# Designing a nanobody against a CENP-V/GFA domain-containing protein

Target, a CENP-V/GFA domain-containing protein from Gammaproteobacteria: MVTGSCICNTIEFEVAGDDFEVVQCHCSKCRRITGSTADAMIVVPRNTLTWIKGLESISTYKSENGGGRSFCGNCGGPLPNEDGDVYWVPAGILNGDYKATVKAHIYVGSKLPWEEIGGSAPQYEENVT

Starting nanobody, numbered sequentially along the chain: EVQLVESGGGLVQAGGSLRLSCAASGSISSFDFIGWYRQAPGKQRVVVASIFLDVITLYSNSVKGRFTISRDNAKNTVYLQMNSLKPEDTAVYYCWLRRMSGVEYWGQGTQVTVSS

All structures and binding changes here are computed, not measured.

## D54N

Q: Does D54N improve or worsen predicted binding?

A: It improves it. In CDR2, D54 only grazes target V128, whereas N54 rests against it and hydrogen-bonds to its backbone. The amide probably helps because it can donate a hydrogen bond, which charged aspartate cannot. This design becomes the template, the base for further swaps.

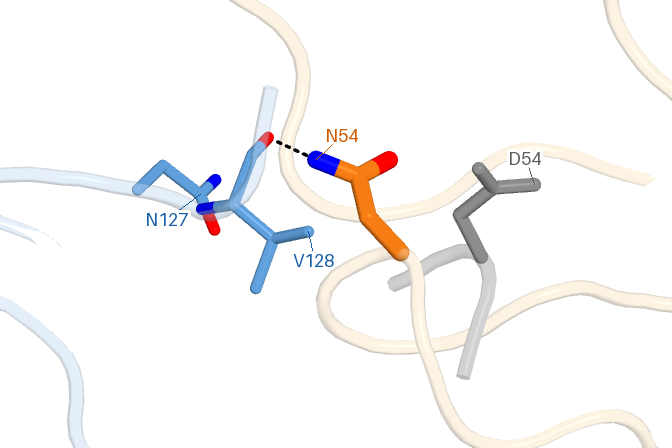
D54N beside target N127 and V128, with the old side chain gray, the new one orange and target residues blue. Here and below, any dashes link polar atoms that lie close in one sampled model; the text follows the consensus of the predictions, so the two can differ.

## L53S/S101N

Q: Judge L53S/S101N: does modelled binding drop?

A: Yes, sharply. In CDR2, L53 lies against target V23 and W88, nonpolar packing that small, polar serine gives up. In CDR3, N101 gains a hydrogen bond to the backbone of target T129, but the template stays.

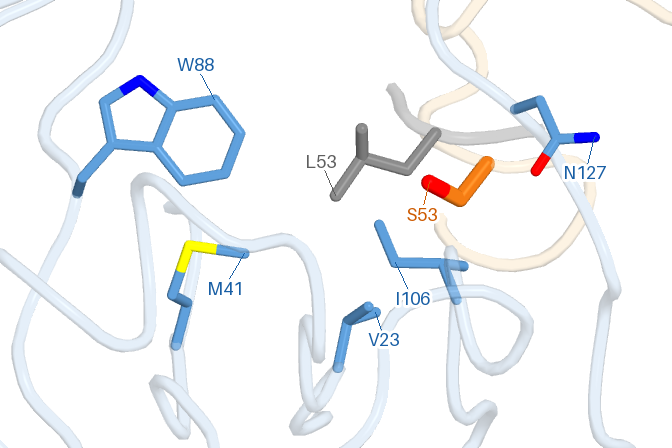
L53S near target V23, W88 and I106.

## S101N

Q: Assume S101N is introduced alone. Is binding predicted to drop?

A: No, it is predicted to stay about level, and the swap is not kept. Either side chain merely brushes target N65 and G66. This points to L53S as the cause of the previous loss.

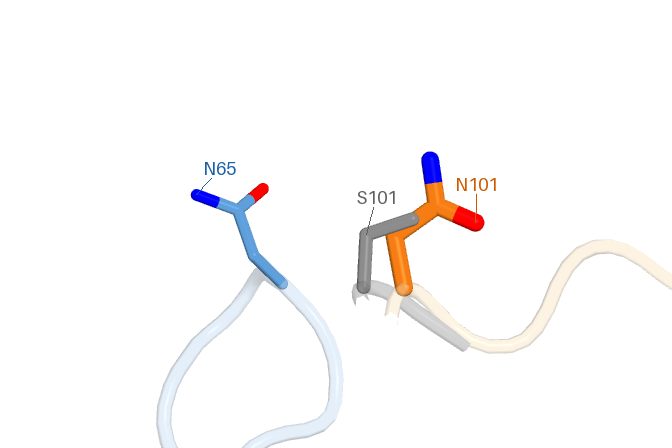
S101N beside target N65.

## D32S/N54E

Q: Is D32S/N54E expected to bind worse?

A: Yes, worse. In CDR1, S32 loses the hydrogen bond from D32 to target N127. Binder E54 still touches target V128 but no longer bonds to its backbone, and the nanobody shifts. Either swap could contribute, and neither is kept.

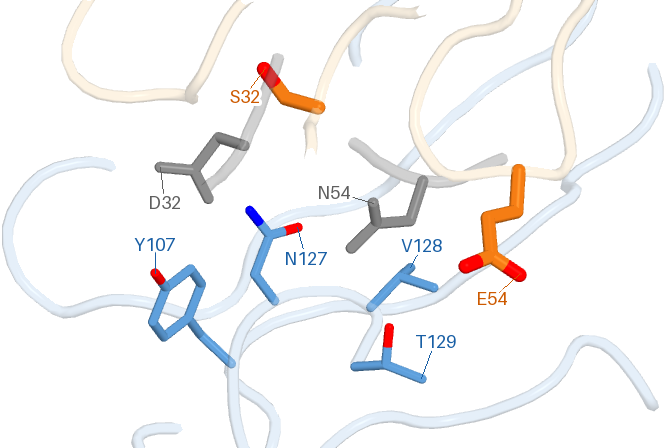
D32S and N54E near target N127 and V128.

## I56N/T57H

Q: Can you tell whether I56N/T57H improves or worsens predicted binding?

A: It worsens it greatly, and no reliable pose emerges. In the template's CDR2, I56 sits against target E21, V23 and V43, while T57 hardly reaches that glutamate. A polar asparagine probably suits the valines poorly, though the histidine may share the blame.

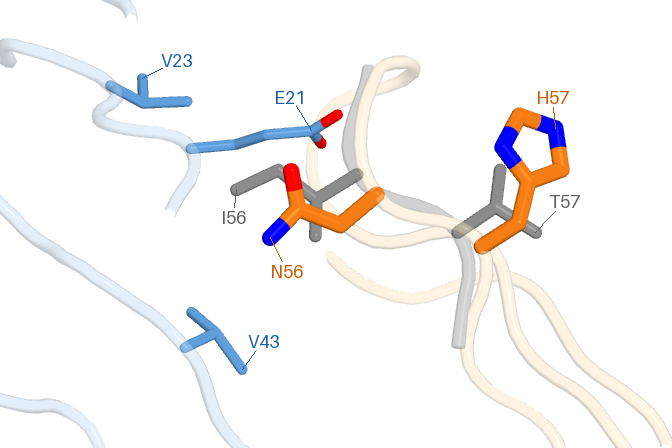
I56N and T57H near target E21, V23 and V43.

## F52E/L58D

Q: Judge F52E/L58D: does computed binding drop?

A: Yes, steeply, leaving the nanobody's placement uncertain. The template's F52 covers target V43, V86 and W88, and its L58 meets target V43, V44 and P45. Burying two carboxylates on this oily surface would likely be costly.

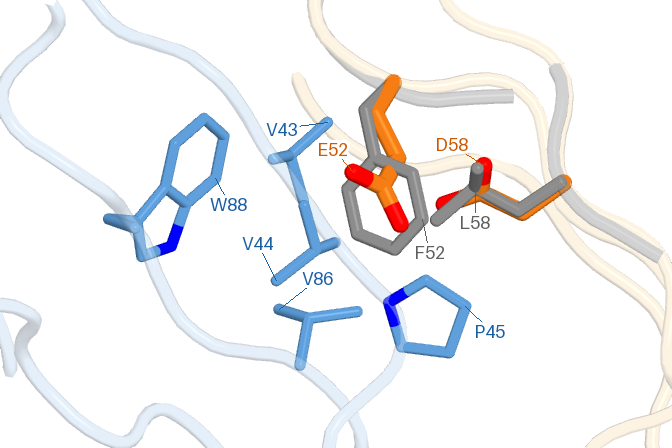
F52E and L58D laid onto the template's pose, near target V43, P45, V86 and W88.

## L58W/S101R

Q: Suppose L58W/S101R is introduced. Is binding predicted to fall?

A: Yes, it is predicted to fall. Binder W58 keeps target P45 but trades V43 and V44 for T48, while binder R101 reaches target G66. The pose shifts, breaking hydrogen bonds from binder D32 and Y37 to target N127 and D85. Tryptophan may be too bulky, though its effect is not isolated.

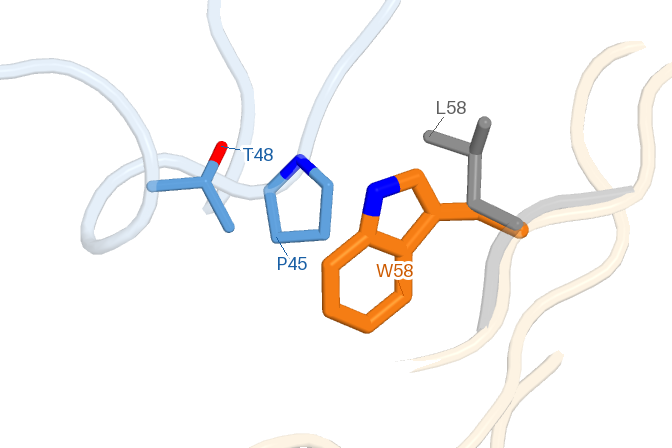
L58W near target P45 and T48, with the old binder laid onto the new pose.

## N54D/S101N

Q: Is N54D/S101N expected to bind less well?

A: Yes, less well. Restoring aspartate removes the hydrogen bond to the backbone of target V128, and the repositioned nanobody loses some CDR2 packing. Since S101N alone looks neutral, N54D is the likely cause.

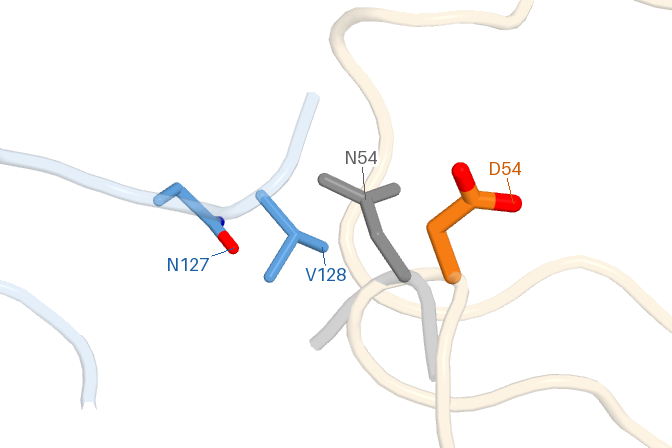
N54D beside target N127 and V128.

## L53P

Q: Does L53P improve or worsen modelled binding?

A: It worsens it severely, with no dependable pose. Like serine, proline probably cannot replace leucine's packing against target V23 and W88. Its ring may also distort CDR2.

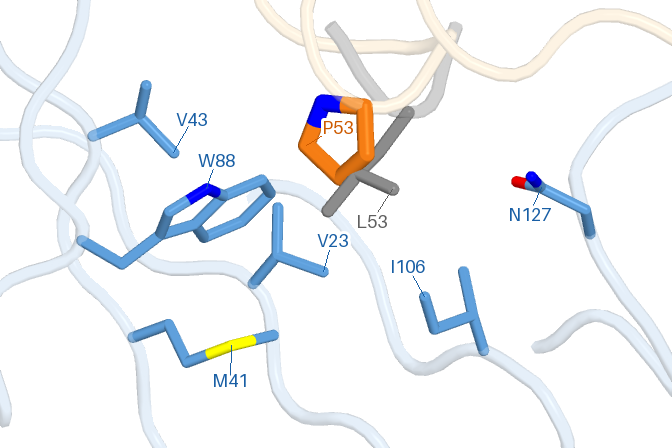
L53P near target V23, M41 and W88.

## F33L/N54D

Q: Judge F33L/N54D: does predicted binding drop?

A: Yes, heavily, and the complex cannot be modelled with confidence. In the template, F33 of CDR1 leans on target W88, and binder N54 bonds to target V128. Aspartate at 54 costs less in earlier designs, suggesting that losing the aromatic ring adds to the damage.

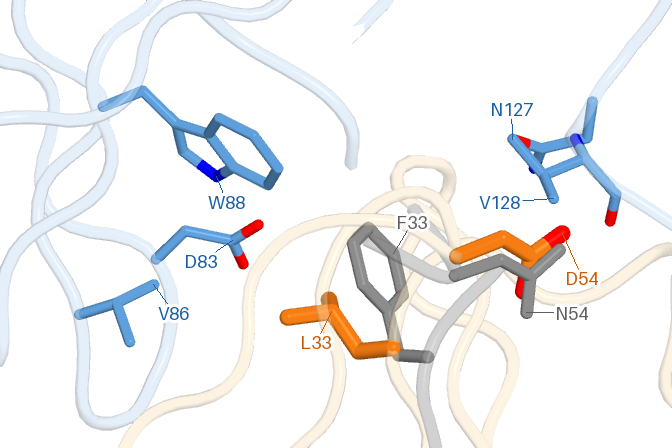
F33L and N54D near target V86, W88 and V128.

## L58Y

Q: Assume L58Y is introduced. Is binding predicted to weaken?

A: Yes, it is predicted to weaken. Like tryptophan, tyrosine meets target P45 and T48 but leaves V43 and V44. Binder F52 again loses target W88, so a large ring at 58 seems to disturb neighbouring packing.

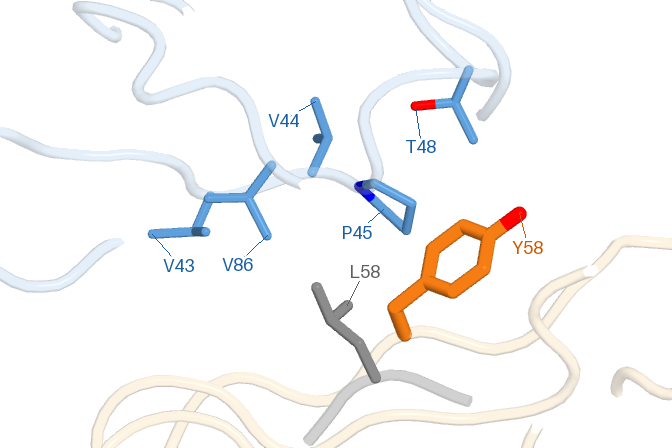
L58Y near target V43, V44, P45 and T48.

## N54L/R98N

Q: Is N54L/R98N expected to bind worse?

A: Yes, far worse, with no trustworthy pose. Leucine's side chain cannot hydrogen-bond to target V128, and neutral asparagine cannot replace the salt bridge from R98 in CDR3 to target D83. The two losses cannot be weighed separately.

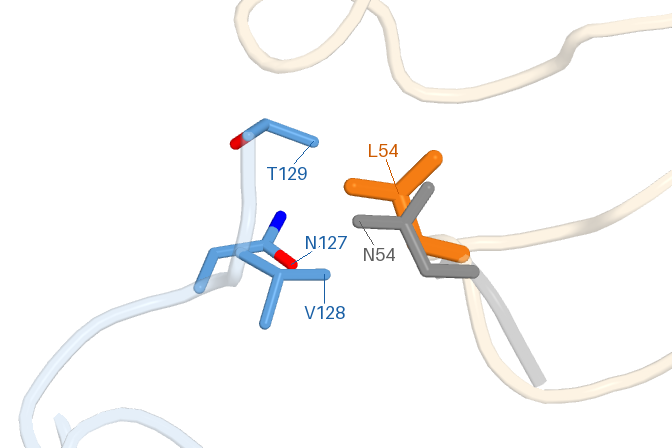
N54L near target N127, V128 and T129.

## D32S/M100G

Q: Can you tell whether D32S/M100G improves or worsens computed binding?

A: It improves it, and both swaps join N54 in the template. The contacts do not explain why: binder S32 gives up the hydrogen bond to target N127, and binder G100 loses methionine's faint contact with target N65 and G67. The result does hint that N54E drives the loss in D32S/N54E.

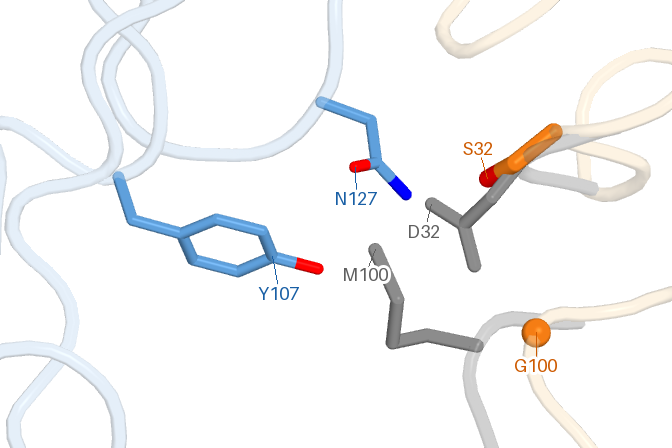
D32S and M100G, with target Y107 and N127.

## S32G/T57D

Q: Judge S32G/T57D: does modelled binding drop?

A: Yes, by a wide margin, although the contacts show no clear cause. Before and after, binder positions 32 and 57 only skim target N127 and E21, respectively. Aspartate might repel that glutamate, or glycine might loosen CDR1.

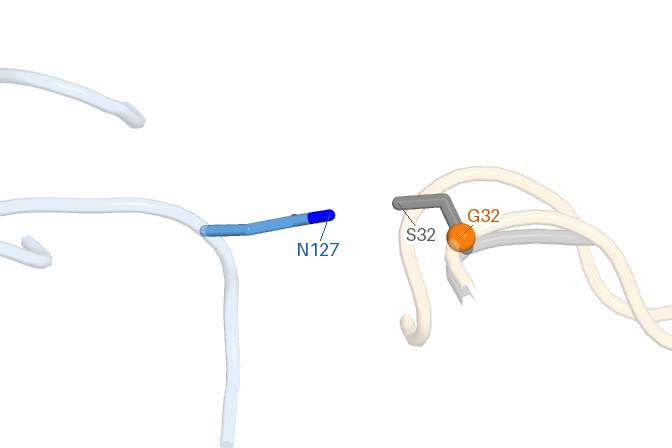
S32G beside target N127.

## I56L

Q: Suppose I56L is introduced. Is binding predicted to drop?

A: Yes, it is predicted to drop, so I56 stays. Leucine retains target E21, V23 and V43 and adds V22 and W88, but binder framework residue V47 loses target D85. Isoleucine's shape may simply fit better; touching more residues is no guarantee of a gain.

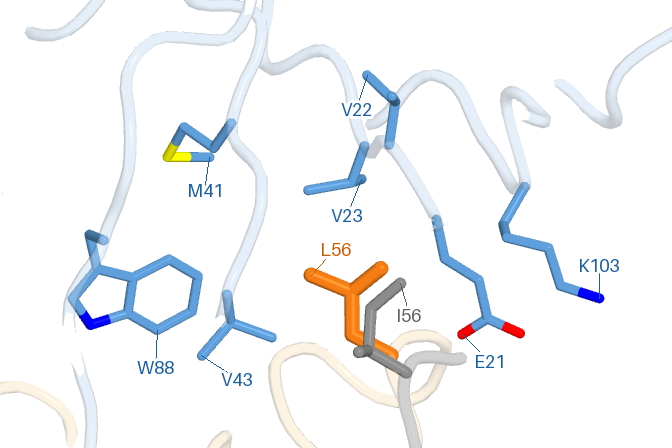
I56L near target E21, V22, V23, V43 and W88.

## S32H/F52Y

Q: Is S32H/F52Y expected to bind worse?

A: No, better, and both swaps are kept. Binder H32 presses against target N127 and hydrogen-bonds to it, while binder Y52 preserves the aromatic packing on target V43, V86 and W88. Binder I56 also gains target K103. Histidine makes the more visible change, but neither swap is tested alone.

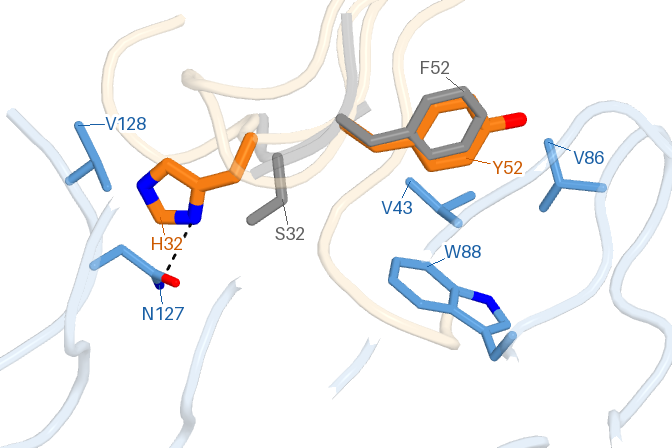
S32H and F52Y near target V43, V86, W88 and N127.

## D32H/F52Y/D54N/M100G

These accumulated swaps give the best design overall, with a confidently modelled interface and far better predicted binding than the start.

Final sequence: EVQLVESGGGLVQAGGSLRLSCAASGSISSFHFIGWYRQAPGKQRVVVASIYLNVITLYSNSVKGRFTISRDNAKNTVYLQMNSLKPEDTAVYYCWLRRGSGVEYWGQGTQVTVSS

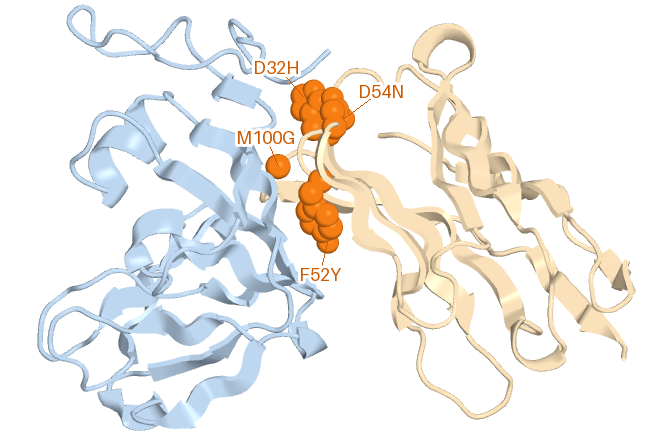
The whole final complex, with the target pale blue, the binder pale orange and side chains that differ from the start as orange spheres.

## What this target wants

The predictions favor nonpolar cover for the target's strands around V23, V43, P45, V86 and W88. On the binder, that means aromatic rings at 33 and 52, leucine at 53 and 58, and isoleucine at 56.

Around this core, they favor a neutral amide at binder position 54 for the backbone of target V128. The best design also pairs binder H32 with target N127, binder Y37 with target D85, and binder R98 with target D83, though none of these is tested separately. Binder position 100 accepts glycine, at least alongside the swaps at 32, and 101 accepts serine or asparagine.

The predictions disfavor serine or proline at binder position 53, acids at 54, leucine at 56 and large rings at 58. Paired swaps also caution against leucine at 33, acids at 52, 57 or 58, asparagine at 56, and removing the charge at 98.